Mutating a miniprotein binder against RNA 2',3'-cyclic phosphodiesterase

The target is RNA 2',3'-cyclic phosphodiesterase from Desulfonatronospira.

Target sequence: MRIFFGIPLPEVYQQMLGQARNEWKKRFRSRLSWTRPGNWHITLRFLGEVQDDLLPQVKVCLDRVEFEDFCLQGSKSGYFGSAGQYRVAWLGVDGEVQKLMNLARTLEKELEGFGFEPEKRPFKAHLTLARIKNFVADDPWKEFSDYVENMGWPEFNAERINLWQSRLTPAGPEYSVLAHKPLHRSGAG

Starting binder: QKEEDEEEYEELEEEYRELLKEYNELKKSGGGSEDAFFIDELKEDLEELKFQLEYLRKKLERR

Here is the predicted structure of the unmutated complex.
């Protein structure tokens, strides 16, 4: 099964991201694969295809994570890419980003203890808005990123880690929650 | 319908080959800071394209 760890977004983020998609999905000549409404999230670790009989071990790794909750906020928008082409449109994350990075490291240490290959790439906190196919340089890229980063993203509390299954369908990926781990409430009063 | 599906298959197959080449080149250059951030998204795209190619291939074989 294809599985990943991530932080779910509050409903208001799903609504705002859906608004951005609906407003912009027909304004590009480039072919975009938008994240499906309801599927936006922050990925902590993608595991890829994992044998079903290893799922209990993955759940134990999740259960061993002990971490306090923390606040995050959508920030800037931009693009990843190579060779002069954009490949990913993203919303950046601000707030207690160092805590988010430390959480990702904590999860990696638990996974490494069970023999999963360590993630060697640096962690960058973001949400994928769309993957970009057939890039057209003259599309309104700056106008879109300006629109997204000026939407007024509310602060939210990262309260849990989800373990998601991704199932591919002809209509795109479908996510289901296999397990979750609540984060400990901090004295953020 | 069949001709449209065959055209879609050929277009997706070409897209898959181009994306696979890009993915493999990014993997070979190691995890350079900016290039490393979207390798997972590229891998997800490849898996989605592979699924769509298999779906269309089976549809074309059924006639």
């Amino acid at each position: 099964m294809r599985i990943f760890f991530g932080i779910p977004l509050p409903e208001v983020y799903q609504q705002m991201l859906g608004q951005a998609r609906n407003e912009w999905k027909k304004r590009f000549r480039s072919r975009l694969s938008w994240t499906r409404p309801g599927n936006w999230h922050i990925t902590l670790r993608f595991l890829g295809e994992v044998q079903d009989d290893l799922l209990p071990q993955v759940k134990v790794c999740l259960d061993r994570v002990e971490f306090e909750d923390f606040c995050l906020q959508g920030s800037k928008s931009g693009y990843f890419g190579s060779a002069g082409q954009y490949r990913v449109a993203w919303l950046g994350v601000d707030g207690e980003v160092q805590k988010l990075m430390n959480l990702a490291r904590t999860l990696e240490k638990e996974l490494e203890g069970f023999g999963f290959e360590p993630e060697k790439r640096p962690f960058k906190a973001h949400l994928t808005l769309a993957r970009i196919k057939n890039f057209v340089a003259d599309d309104p890229w700056k106008e879109f990123s300006d629109y997204v980063e000026n939407m007024g993203w509310p602060e939210f509390n990262a309260e849990r880690i989800n373990l998601w299954q991704s199932r591919l369908t002809p209509a795109g990926p479908e996510y289901s929650v296999l397990a979750h781990k609540p984060l400990h409430r901090s004295g953020a009063g | 319908q069949k001709e449209e599906d065959e055209e879609e298959y050929e277009e997706l197959e070409e897209e898959y080959r181009e994306l696979l080449k890009e993915y493999n080149e990014l993997k070979k250059s190691g995890g350079g800071s900016e290039d490393a951030f979207f390798i997972d998204e590229l891998k997800e795209d490849l898996e989605e394209l592979k699924f769509q190619l298999e779906y269309l291939r089976k549809k074309l074989e059924r006639r």

All structures and binding outcomes here were computed, and none was measured in the laboratory.

Trial 1. The E11M mutation, in the binder's first helix, boosted predicted affinity. The glutamate had made no lasting contact, whereas methionine packed against the target's R31, probably exploiting the nonpolar stem of the arginine. Elsewhere, binder D45 switched its salt bridge from the target's R131 to K133. This variant became the parent, the design on which further mutations were made.

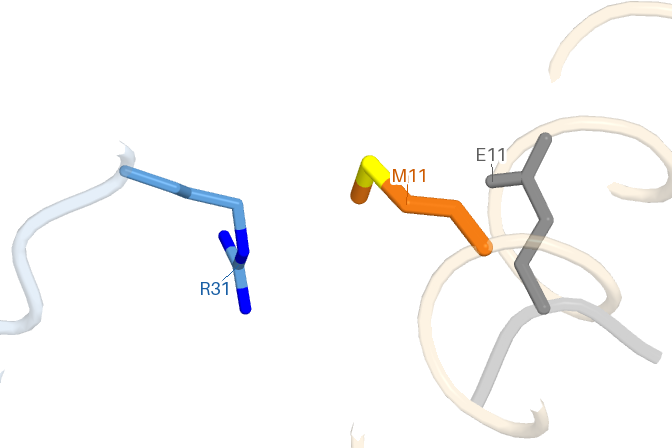
E11M beside the target's R31, with the old side chain in gray, the new one in orange and target residues in blue. These views use one predicted model apiece and draw its polar contacts as dashes; the description keeps to bonds found in a majority of the models.

Trial 2. With E15W in the first helix and D45K and E47F in the second, the binder was predicted to bind far more loosely. The three acids had formed salt bridges with the target's R31, K133 and R2, respectively. Losing these while adding a positive charge may have been costly, but the variant could not be placed reliably on the target, and no single mutation could be blamed. The parent was kept.

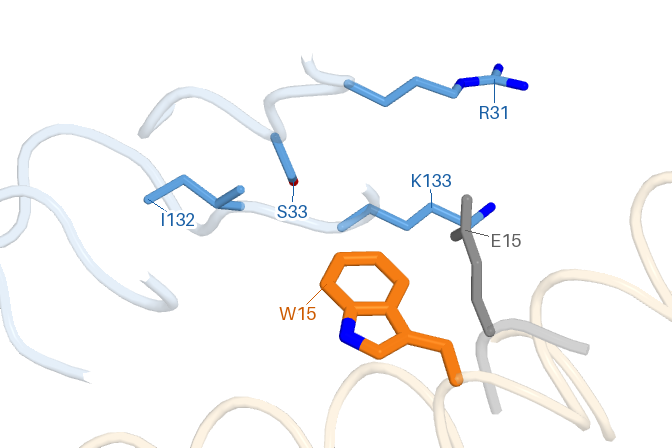
E15W with the target's R31, S33, I132 and K133.

Trial 3. When E41A was introduced in the second helix, the computed verdict was impairment. E41 had packed against the target's V88 and T128, hydrogen-bonded to H126 and T128, and formed a salt bridge with R131. Alanine only grazed V88 and R131, apparently too short and nonpolar to serve this site. The mutation was dropped.

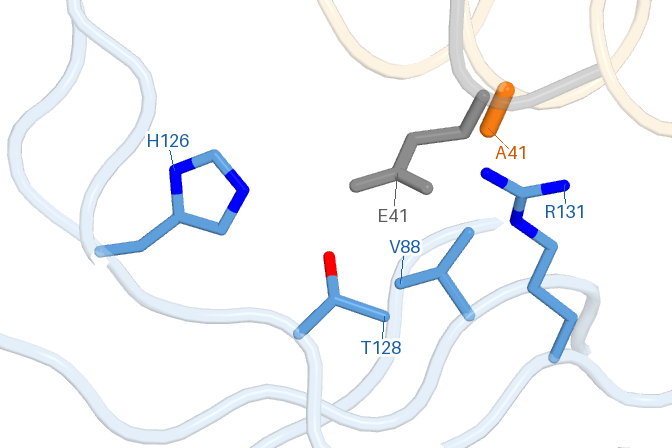
E41A among the target's V88, H126, T128 and R131.

Trial 4. The A36L mutation, at the start of the second helix, left predicted affinity about the same. Both alanine and leucine rested against the target's R121, so the extra bulk found no new partner. The parent stayed unchanged.

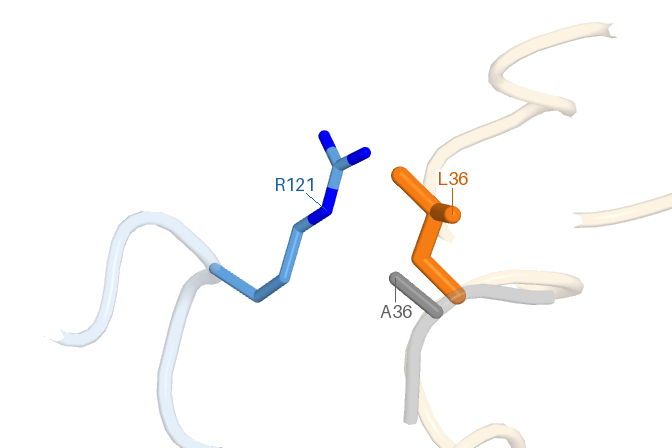
A36L next to the target's R121.

Trial 5. The E41M variant was modelled to bind more loosely and was set aside. Methionine still packed against the target's V88 but lost the hydrogen bonds to H126 and T128 and the salt bridge with R131. Together with the alanine result, this suggested that the site needed polar chemistry as well as reach.

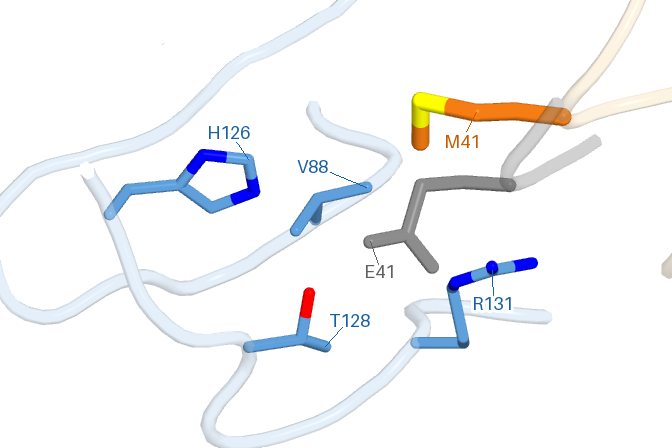
E41M with the target's V88, H126, T128 and R131.

Trial 6. For F38H, in the second helix, the prediction was essentially no change. Phenylalanine had lain against the target's F80 and G81, and histidine kept these contacts while also touching S82 and R87. Either flat ring seemed to suit this surface, and the parent retained F38.

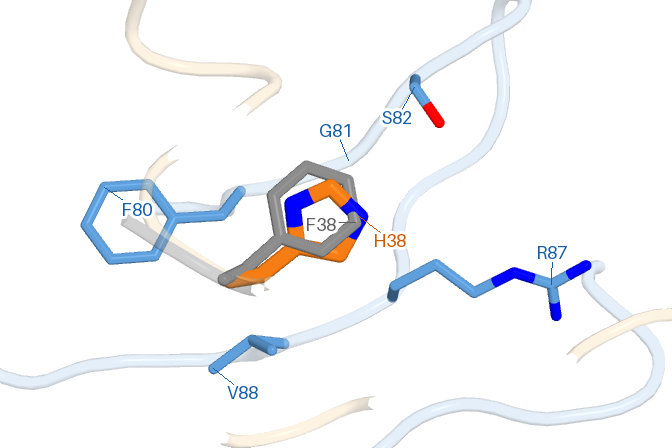
F38H against the target's F80, G81, S82, R87 and V88.

Trial 7. The E48N mutation, further along the second helix, compromised predicted affinity. Glutamate had paired with the target's R131 and packed against L168 and P173. The shorter, neutral asparagine lost the salt bridge and merely brushed R2, L168 and P173, suggesting that charge, length or both mattered. E48 was kept.

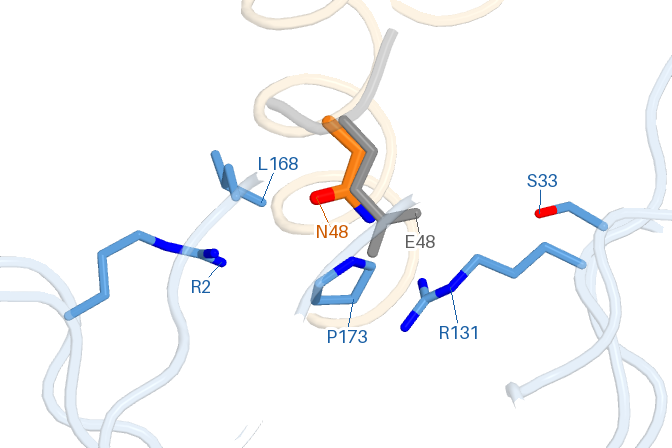
E48N near the target's R2, S33, R131, L168 and P173.

Trial 8. With L42M in its second helix, the binder was expected to bind much as before. Leucine had leaned on the target's R87, while methionine made no persistent contact. That packing may have been minor, or offset by a new salt bridge between binder E34 and target K124. The mutation was not carried forward.

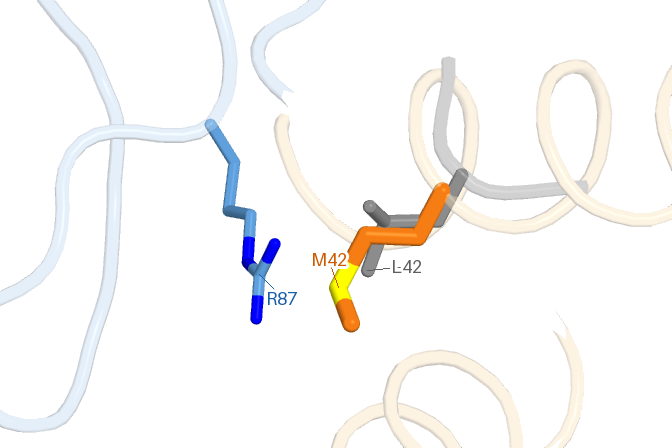
L42M beside the target's R87.

Trial 9. When F37Q was introduced early in the second helix, the computed verdict was improvement. Phenylalanine had packed against the target's F80, P122 and K124. Glutamine touched F80, K124 and H126 and hydrogen-bonded to the K124 backbone, while binder F38 gained packing against target R87 and V88. The amide probably helped by satisfying a backbone group that phenylalanine could not. This variant became the parent.

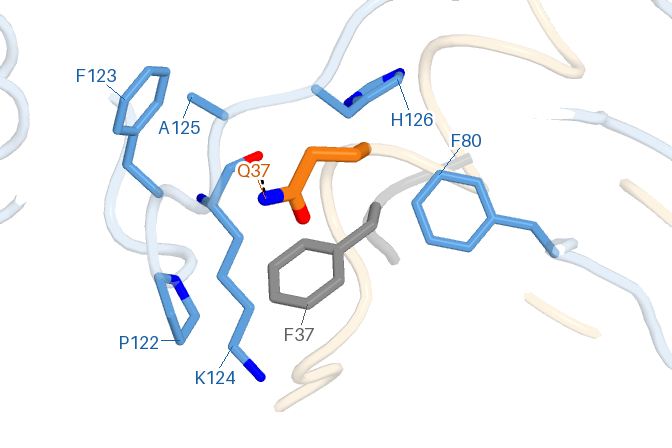
F37Q with the target's F80 and the stretch from P122 to H126.

Trial 10. The I39R mutation, in the second helix, largely spared predicted affinity. Isoleucine had hardly reached the target's R121, and arginine put a like charge near it. Repulsion brought no evident penalty, perhaps because both flexible side chains could adjust. The parent was retained.

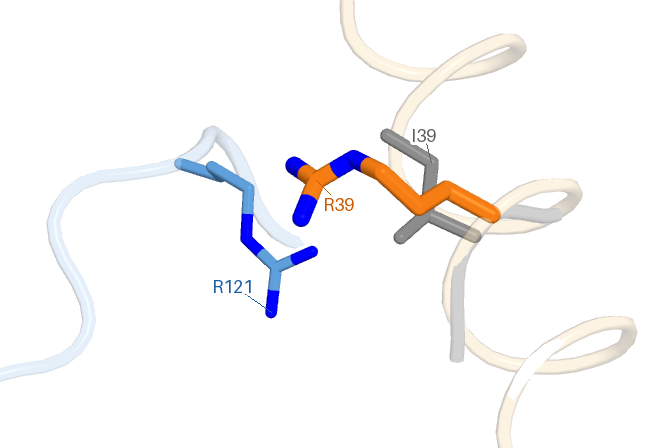
I39R near the target's R121.

Trial 11. Carrying E41Q, L42Q and E48Q together, the binder was predicted to bind far more loosely. Q41 kept the hydrogen bonds to the target's H126 and T128, Q42 still packed against R87, and Q48 found the T169 backbone. However, positions 41 and 48 both lost their salt bridges with target R131. That loss was a plausible cause, although the mutations were not tested separately. All were discarded.

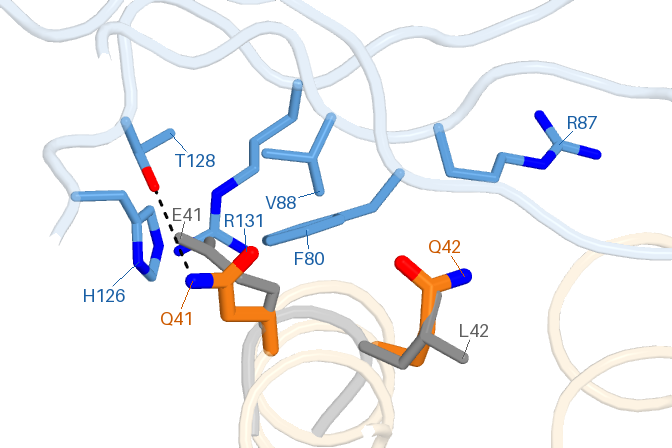
E41Q and L42Q with the target's F80, R87, V88, H126, T128 and R131.

Trial 12. For D40T, E41M and E47P combined, the computed verdict was severe impairment. These second-helix mutations removed salt bridges with the target's R121, R131 and R2, respectively, and M41 again lacked the glutamate's hydrogen bonds. Proline may also have distorted the helix. E41M had been unfavorable alone, but each mutation's share here was unresolved. The parent stood.

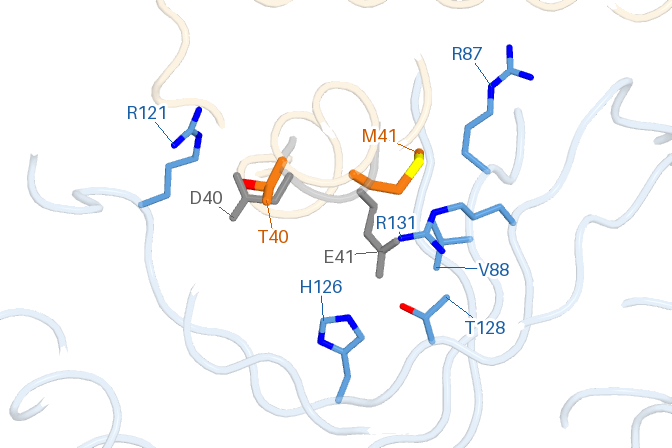
E41M and D40T with the target's R87, V88, R121, H126, T128 and R131.

Trial 13. The E34P, E44Q and D45S mutations together boosted predicted affinity. In the loop between the helices, E34 had lacked a regular partner, and proline lightly touched the target's R121 and P122, perhaps also stiffening the loop. Q44 kept the packing against target F46 and replaced a salt bridge to R131 with a hydrogen bond. S45 touched target K133 in place of the aspartate's salt bridge. Binder L26, D35 and A36 also gained contacts. No mutation could be credited alone, but evidently some acids were replaceable. All three entered the new parent.

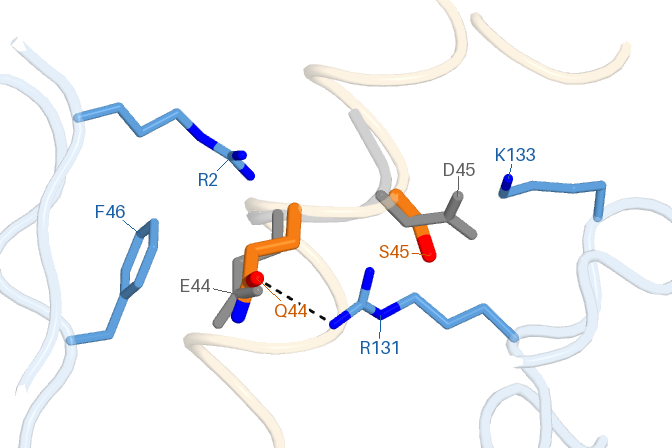
E44Q and D45S with the target's R2, F46, R131 and K133.

Trial 14. The E41D variant was modelled to bind more loosely. Aspartate preserved the hydrogen bonds to the target's H126 and T128 and the salt bridge with R131, but lost the packing against H126. Binder A36, Q37 and F38 each lost a contact too. Charge alone seemed insufficient, with glutamate's extra carbon probably allowing a better fit. E41 remained.

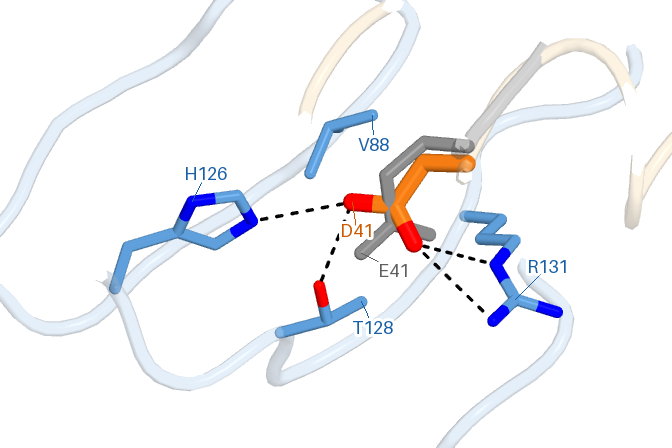
E41D among the target's V88, H126, T128 and R131.

Trial 15. When E22S was introduced in the first helix, the prediction was impairment. Glutamate had packed against and hydrogen-bonded to the target's S82 while forming a salt bridge with R87. S22 made hydrogen bonds with both, but these apparently did not replace the charge pairing and packing. The mutation was dropped.

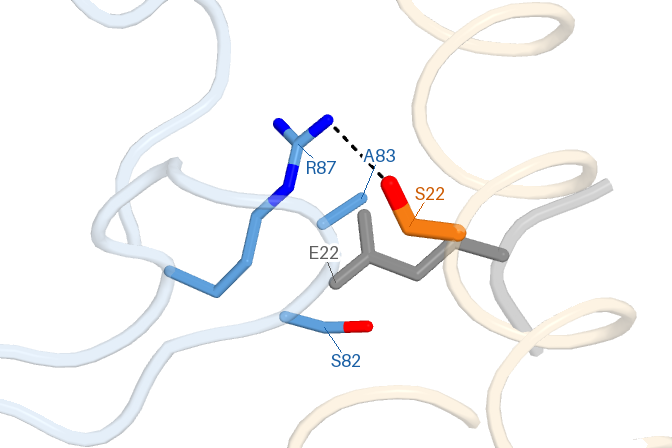
E22S beside the target's S82, A83 and R87.

Trial 16. The E22S, D35H and E41D mutations together compromised predicted affinity. In the loop, H35 kept the aspartate's contact with the target's K124 and added F80. However, S22 again lacked the salt bridge with target R87, and D41 lost both packing and hydrogen bonding to H126. E22S and E41D had each been unfavorable alone, so the effect of D35H stayed unknown. The parent was kept.

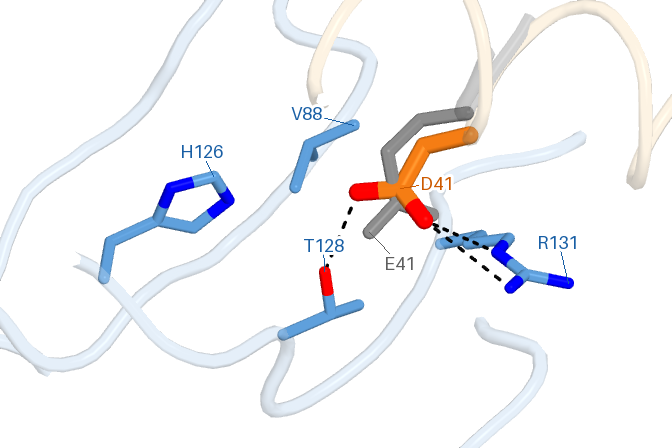
E41D in the combined variant, with the target's V88, H126, T128 and R131.

The best design came from trial 13 and carried E11M, E34P, F37Q, E44Q and D45S. It had a confidently modelled interface and was predicted to bind far better than the starting binder.

Final binder: QKEEDEEEYEMLEEEYRELLKEYNELKKSGGGSPDAQFIDELKQSLEELKFQLEYLRKKLERR

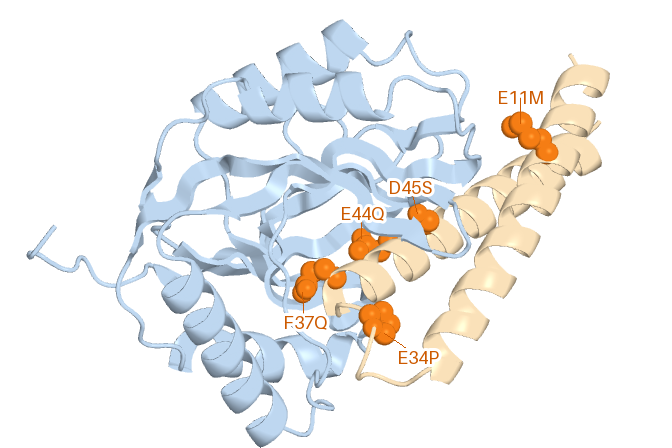
The final complex, with the target in pale blue, the binder in pale orange and side chains that differ from the start as orange spheres.

Against this target, the predictions favor glutamates at particular binder positions: 41 facing the target's H126, T128 and R131, 48 facing R131, and 22 facing S82 and R87. They also favor methionine at 11 against target R31 and glutamine at 37 reaching the K124 backbone. A flat ring suits position 38, over target F80 and G81, and neutral polar residues fit at 44 and 45, at least alongside P34. Binder F51, Q52 and Y55 gather around target P170 in the model, though they were never varied.

The predictions argue against shortening or neutralizing the glutamates at 22, 41 and 48, with even aspartate falling short at 41. They also counsel caution with the acids at 15 and 47, which were replaced only in unfavorable combinations, and with proline in mid-helix. Larger side chains at 36 and 39, or methionine at 42, offered no computed gain.